# Mutating a minibinder against a Nitrososphaerota nitroreductase

Target nitroreductase sequence: MQPGAFRAILVTKGRKTGKEHAVWLRAVSYDNMVYFSRRNEHSDWLKNALVNHTVRVEWDNRSHSGVASLVTDRVLAQKISELKYPGEERAQEVRIVLQIRLDDMNNG

Starting minibinder sequence: MTVREKYALVERLAAENPELKAVVDAGVLDEVYVKLYEVLKEKGMSEGEAKQLVAEVVETMKKGDQ

The two are predicted to dock like this:
């Protein structure tokens, strides 16, 4: 998988309803992981993924199961911003970053 | 349109149009607006319908870029 930004559907489980929620997001591929980011923690998909870490990521008409975790390394978090927003001022931001370890990419 | 339907539409049109694919991949949403509008009109969509659909799709993409 080439490093860089791409568009994907992130599927999370609603933390209160248990129902699946699909959102179309700009994702980052890096070092065989998929990343999503936000400036703040008010997003439902971020809150959902932090409560139920089992997620799916869909792109190229395929669905991949994975496990979400919060990135705590600020250097990595900024690197994700650089890949998400190349050449933009936003590239310098250290955001809240969700790492997705895909089951079939890292373990298969 | 659902987010999956919007995604599928953009992916299908981008596969047919390298200029659209380039701006979608680059995330340059102002250019996505223009190119997607042109492609939809080329496929016979009325000006009003194309503007409305493109606005909806691009707004969804913009929310996903935040």
């Amino acid at each position: 998988m080439q490093p860089g930004a791409f568009r994907a559907i992130l599927v999370t489980k609603g933390r209160k309803t248990g129902k699946e929620h699909a959102v179309w997001l700009r994702a980052v591929s890096y070092d065989n992981m998929v990343y999503f980011s936000r400036r703040n923690e008010h997003s439902d998909w971020l809150k959902n993924a932090l409560v139920n870490h089992t997620v799916r990521v869909e792109w190229d008409n395929r669905s991949h199961s994975g496990v979400a975790s919060l990135v705590t390394d600020r250097v990595l978090a900024q690197k994700i911003s650089e890949l998400k927003y190349p050449g933009e001022e936003r590239a310098q931001e250290v955001r809240i970053v969700l790492q997705i370890r895909l089951d079939d990419m890292n373990n298969g | 349109m659902t987010v999956r339907e919007k995604y599928a539409l953009v992916e299908r049109l981008a596969a047919e149009n390298p200029e659209l694919k380039a701006v979608v991949d680059a995330g340059v949403l102002d250019e996505v607006y223009v190119k997607l509008y042109e492609v939809l009109k080329e496929k016979g969509m009325s000006e009003g319908e194309a503007k409305q659909l493109v606005a909806e799709v691009v707004e969804t993409m913009k929310k996903g870029d935040q």

Every structure and binding outcome here came from prediction, and none was measured.

## V57T

V57T left predicted affinity essentially unchanged, so the starting design remained the incumbent. In the binder's fourth helix, Val57 packed against target Trp24, and threonine did likewise. The similar shapes of the two side chains probably made the added hydroxyl tolerable.

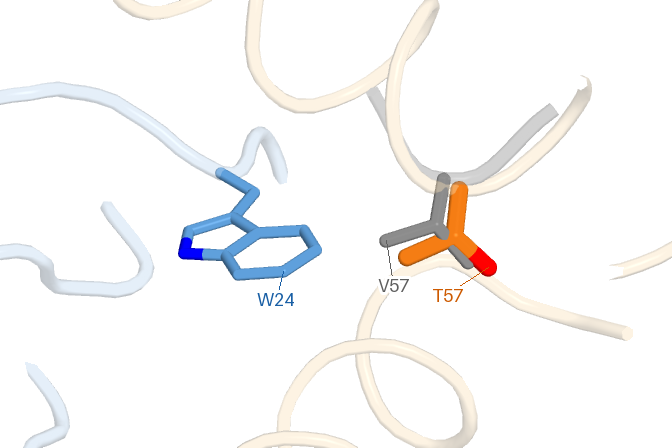
V57T beside target Trp24, with the old side chain in gray, the new one in orange and target residues in blue. Only one of the repeated predictions is pictured each time, with dashes for its possible hydrogen bonds; the discussion ignores those that don't recur across predictions.

## K6I and Q66Y

The calculation was indifferent to K6I with Q66Y, and neither was kept. In the binder's first helix, Ile6 lay against target Trp24 as lysine had. At the C-terminus, Tyr66 retained the backbone hydrogen bond to target Arg95 and added bonds to Arg38, Lys84 and Tyr85. Binder Val57 and Thr60 left Trp24, however, perhaps offsetting those gains.

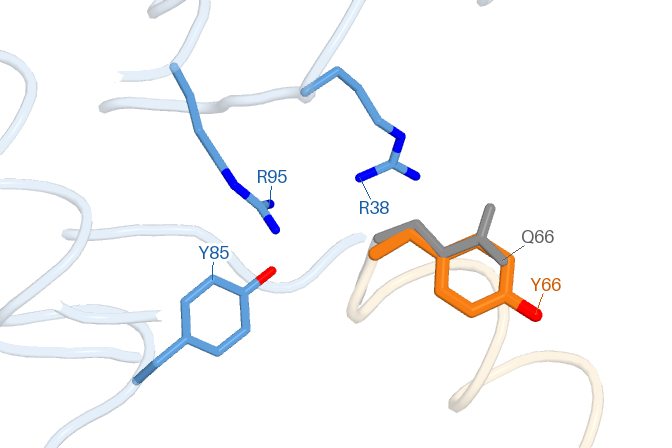
Q66Y with target Arg38, Tyr85 and Arg95.

## V3I and V57F

Predicted affinity fell with V3I and V57F, and both were dropped. Binder Val3 had rested on target Ile9 and Ala22, whereas isoleucine met Ala22, Val23 and Trp24. Phe57 only grazed the tryptophan that valine had packed against. Extra bulk may have fitted poorly at either position.

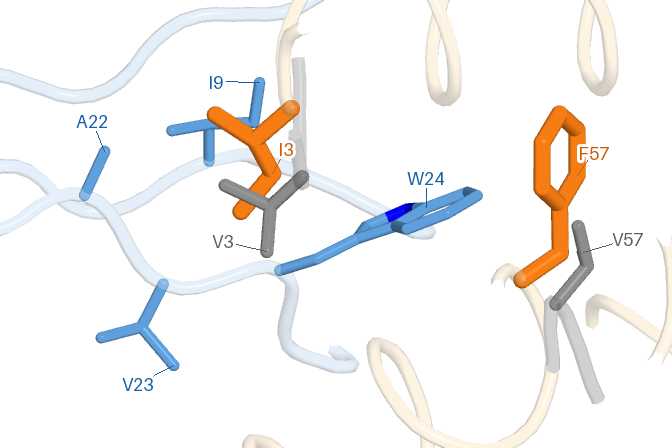
V3I and V57F with target Ile9, Ala22, Val23 and Trp24.

## R4L

R4L was predicted to weaken binding and was discarded. Arg4, in the binder's first helix, formed a salt bridge with target Glu58 despite the nearby positive charge of target Arg56. Leucine packed on target Ile9 and Ala22 instead, which apparently did not make up for the lost charge pair.

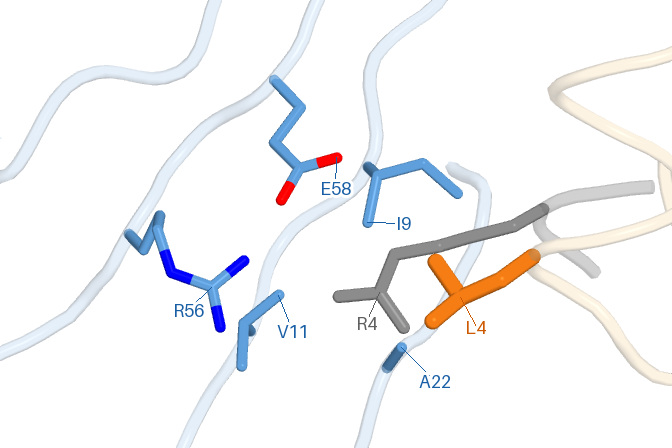
R4L with target Ile9, Val11, Ala22, Arg56 and Glu58.

## R4I and L29A

The combination of R4I and L29A was disfavored by the calculation and set aside. Isoleucine could not replace the salt bridge to target Glu58, while Leu29, in the binder's third helix, had only brushed target Arg7. The mutant could not be placed reliably on the target, leaving its contacts unknown.

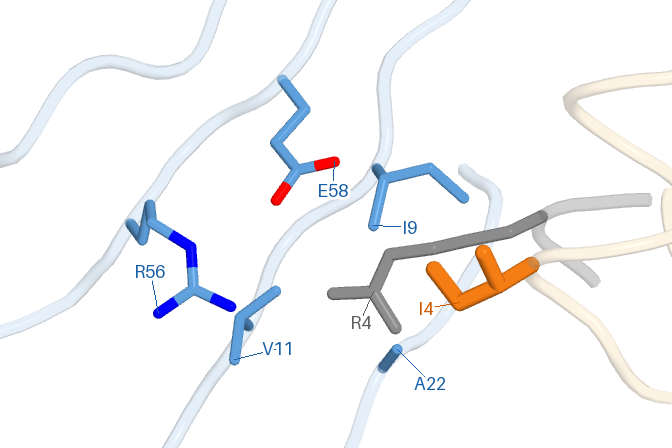
R4I with target Ile9, Val11, Ala22, Arg56 and Glu58.

## T60I

Predicted affinity rose sharply with T60I, and this mutant became the incumbent. Both threonine and isoleucine packed against target Trp24 from the binder's fourth helix, but the larger, wholly nonpolar side chain probably suited the indole ring better. Binder Tyr7 also traded its hydrogen bond to the target Asp60 backbone for one to the Arg7 backbone, and gained packing on Arg7 and Ala8.

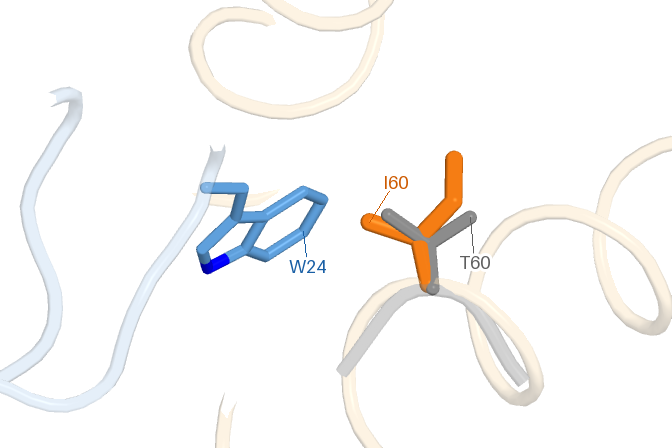
T60I beside target Trp24.

## Y7W and M61A

Y7W with M61A had a strongly negative predicted effect, and the incumbent stood. Binder Tyr7 had nestled among target Arg7, Ala8, Ile9, Trp24 and Trp59, while binder Met61 covered Arg7 and Trp24. No dependable binding arrangement emerged for the mutant. An oversized ring, the shortened side chain at 61, or both could have been responsible.

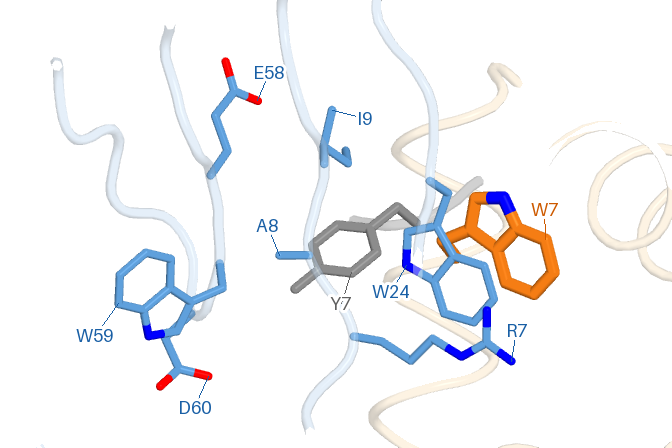
Y7W with target residues including Arg7, Ile9, Trp24 and Trp59.

## A22E and G27S

Together, A22E and G27S were expected to enhance affinity, and both were carried forward. Position 22, in the binder's second helix, made no lasting target contact before or after. In the following loop, Ser27 hydrogen-bonded to target Arg26, which glycine had hardly reached. Target Arg7 also exchanged partners, losing binder Met61 and Asp65 but gaining a salt bridge with Glu11 and packing with Val24. Neither mutation could be credited alone.

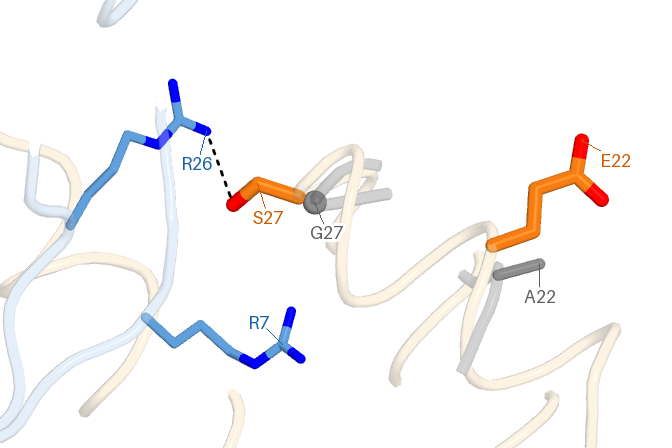
G27S and A22E with target Arg7 and Arg26.

## D25N and V57I

D25N plus V57I was predicted to weaken binding greatly and was rejected. Asp25, in the binder's second helix, had formed a salt bridge with target Arg7. Neutral asparagine held no stable contact, and binder Glu11 lost its bridge to the same arginine. Ile57 still packed on target Trp24, making the missing charge the likelier, though unproven, cause.

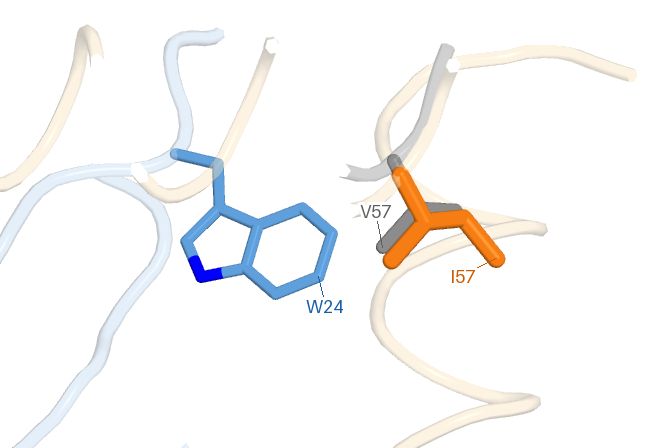
V57I beside target Trp24.

## Y7A

Predicted affinity fell steeply with Y7A, so tyrosine stayed. Alanine still touched target Ile9 and Trp24, but gave up the packing on Arg7 and Ala8 and the hydrogen bond to the Arg7 backbone. A methyl group was presumably too small to fill this site on the target's strands.

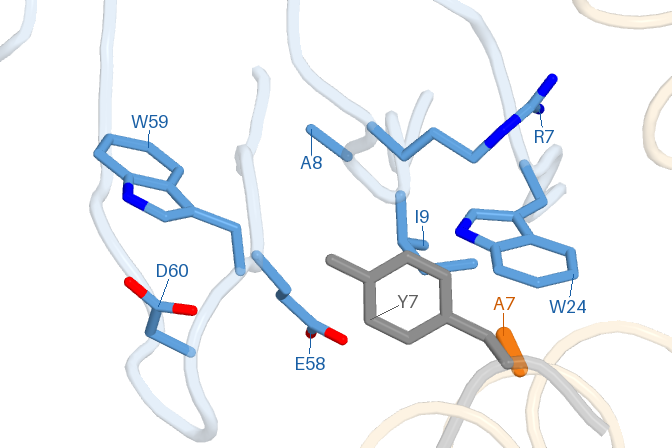
Y7A with target residues including Arg7, Ala8, Ile9 and Trp24.

## V10R and Q66R

The calculation heavily disfavored V10R with Q66R, and neither was adopted. Arg10, in the binder's first helix, lay on target Trp24 as valine had. Arg66 preserved the incumbent's backbone hydrogen bonds to target Arg38, Lys84 and Tyr85 but no longer packed on Arg38. Binder Tyr7 also slipped off target Arg7 and Ala8. Added positive charge may have been unwelcome on this arginine-rich surface.

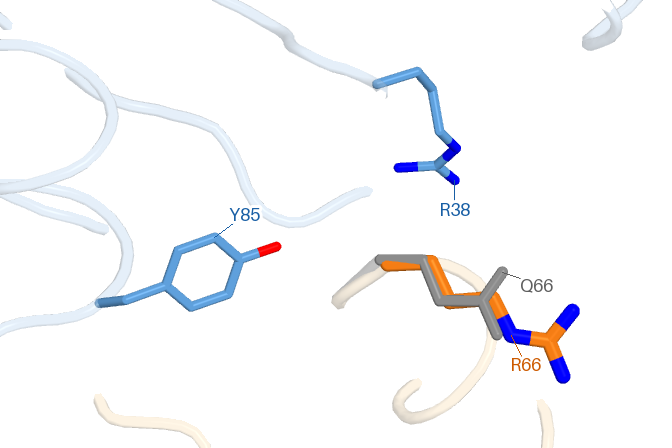
Q66R with target Arg38 and Tyr85.

## A26G

The predicted effect of A26G was negative, and alanine was retained. Ala26, in the binder's second helix, had only a marginal contact with target Arg26, and glycine had nothing persistent. So small a contact change explained little, although glycine's flexibility might have destabilized the helix.

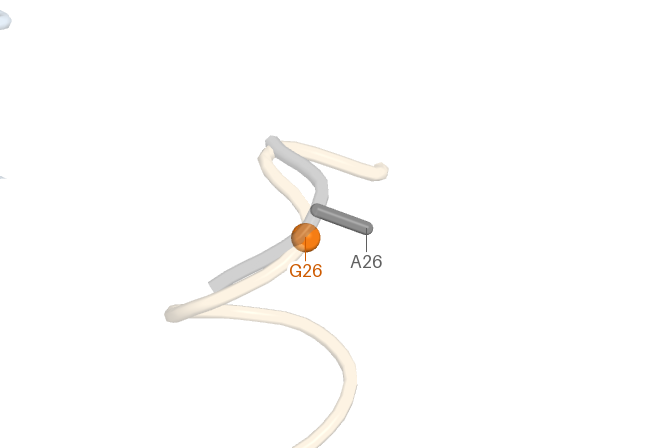
A26G, with no target residue near enough to be drawn.

## V28N and V34K

V28N and V34K were jointly favored by the calculation, giving a new incumbent. Neither binder position, 28 in a loop or 34 in the third helix, engaged the target consistently before or after. Binder Lys21 no longer sat near target Arg7, possibly easing repulsion, but the mutated residues' own contacts did not explain the gain.

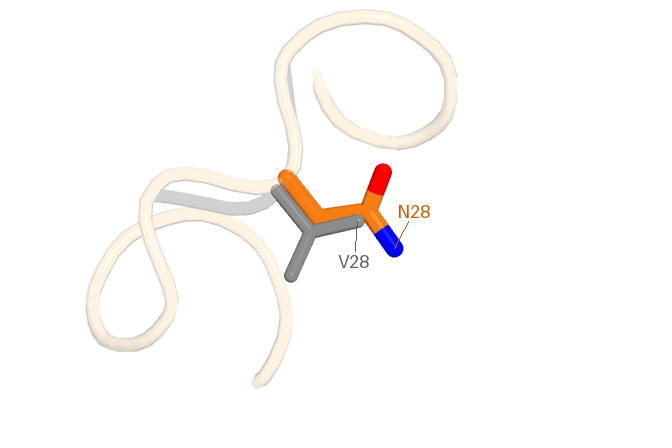
V28N, with no target residue within drawing range.

## Y7Q

Y7Q was expected to reduce affinity considerably and was not kept. Of the binder tyrosine's contacts with target Arg7, Ala8, Ile9 and Trp24, glutamine preserved only that with Trp24. The salt bridges from binder Glu11 and Asp25 to target Arg7 also disappeared. As with alanine, the result suggested that the site depended on tyrosine's ring and hydroxyl.

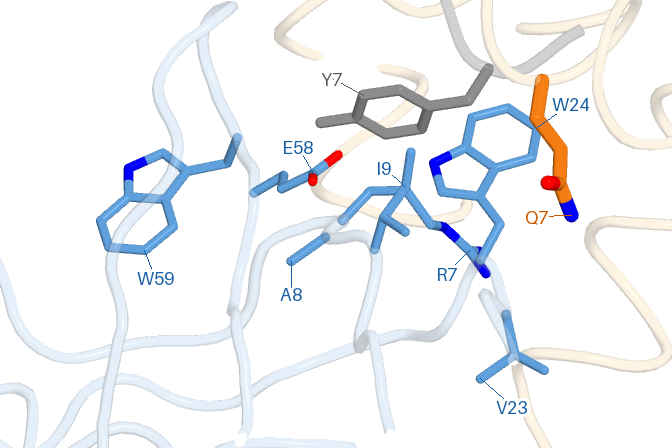
Y7Q with target residues including Arg7, Ala8, Ile9 and Trp24.

## V3W

Predicted affinity dropped markedly with V3W, leaving the incumbent in place. Binder Val3 had packed on target Trp24, and tryptophan spread further, over Ile9, Ala22 and Val23. Yet binder Tyr7 lost its hold on target Arg7 and Ala8. The bulky ring may have nudged the first helix out of its preferred position.

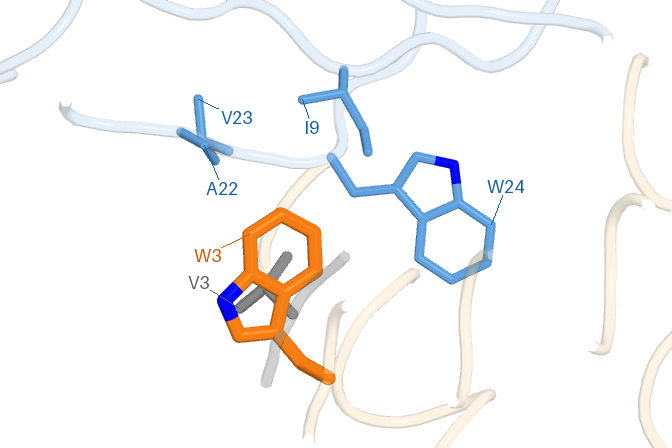
V3W with target Ile9, Ala22, Val23 and Trp24.

## D25N and K34V

D25N with K34V had a large negative predicted effect, and both were dropped. Binder Asn25 packed on target Phe6 and hydrogen-bonded to the Arg7 backbone, but the salt bridge was gone, as was binder Tyr7's grip on that arginine. Position 34 remained off the interface. The result again pointed toward the charge at 25, though K34V also undid part of an earlier favored pair.

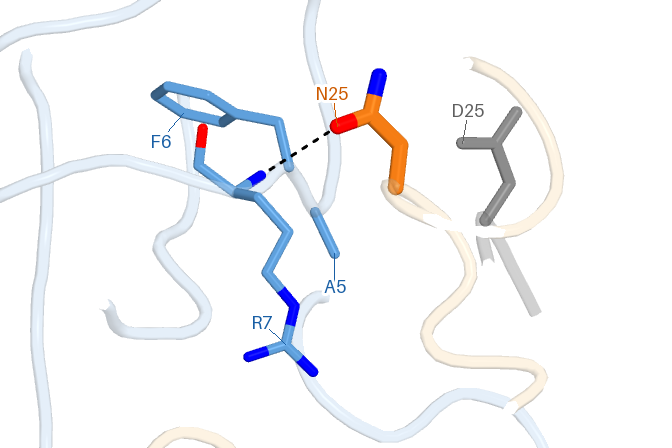
D25N with target Ala5, Phe6 and Arg7.

## R4H and K6P

R4H and K6P were predicted to weaken binding severely and went no further. Binder His4 packed on target Ile9 and replaced the salt bridge to Glu58 with a hydrogen bond. Pro6 met target Trp24, which lysine had only skimmed, while binder Tyr7 lost target Arg7 and Ala8. Both the missing charge pair and proline's tendency to distort helices were plausible causes.

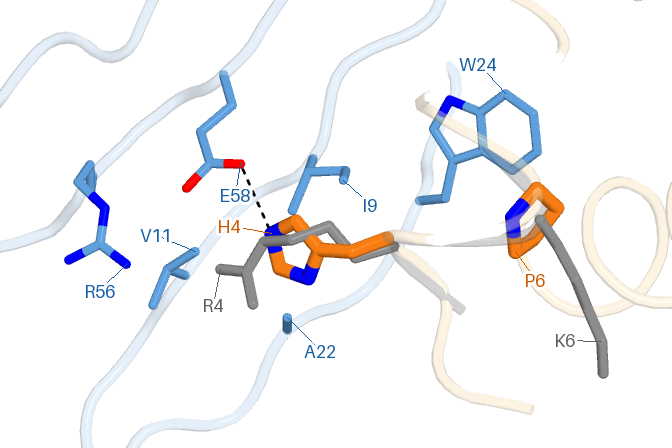
R4H and K6P with target residues including Ile9, Trp24, Arg56 and Glu58.

## V10I and E11F

Predicted affinity fell substantially with V10I and E11F, and the incumbent was retained. Binder Ile10 kept valine's packing on target Trp24. Phe11 exchanged the salt bridge to target Arg7 for packing across Arg7, Ile9, Trp24, Trp59 and Asp60. The binder shifted and its Tyr7 left target Arg7, suggesting that the new packing came at the expense of better interactions.

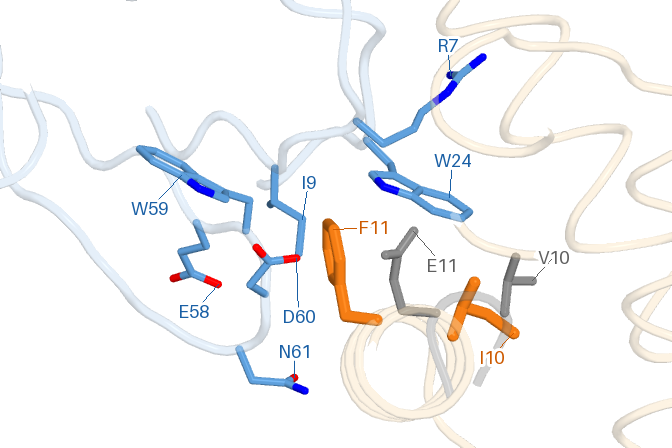
E11F and V10I with target residues including Arg7, Ile9, Trp24, Trp59 and Asp60.

## The final design and what the target favored

The best design carried A22E, G27S, V28N, V34K and T60I. Its predicted binding was far stronger than that of the start, and its interface was modelled with confidence.

Final sequence: MTVREKYALVERLAAENPELKEVVDASNLDEVYKKLYEVLKEKGMSEGEAKQLVAEVVEIMKKGDQ

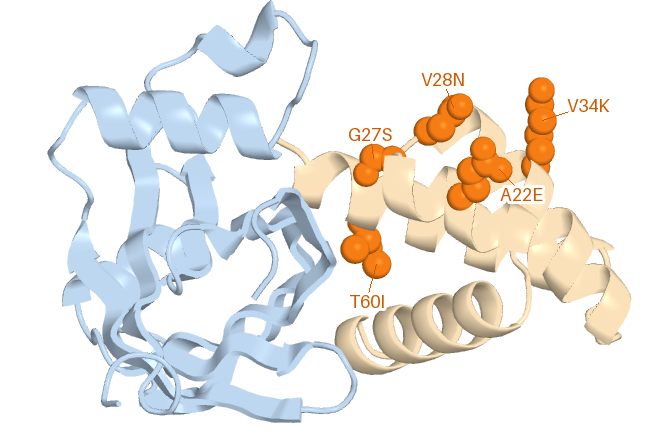
The final complex, with the target in pale blue, the binder in pale orange and the mutated side chains as orange spheres.

The predictions favored a nonpolar cluster around target Trp24, supplied by binder Val3, Val10, Val57, Ile60 and Met61. Isoleucine at 60 was the only gain traced to a single mutation, and position 57 tolerated threonine. Binder position 7 was best served by tyrosine, which packed across target Arg7, Ala8, Ile9 and Trp24 and hydrogen-bonded to the Arg7 backbone.

Around this core, the calculation preferred complementary charges: binder Arg4 facing target Glu58, and binder Glu11 and Asp25 facing target Arg7, although those acids were only changed alongside other mutations. The binder's C-terminal residues 63 to 66 held target Arg26, Arg38, Lys84 and Tyr85 mainly through backbone hydrogen bonds, with a salt bridge from Asp65 to Arg26.

The predictions argued against replacing Tyr7, removing those charges, putting a bulky ring at position 3, or introducing glycine or proline at the helical positions tried. Broader packing did not pay in the models when it pulled binder Tyr7 away from target Arg7.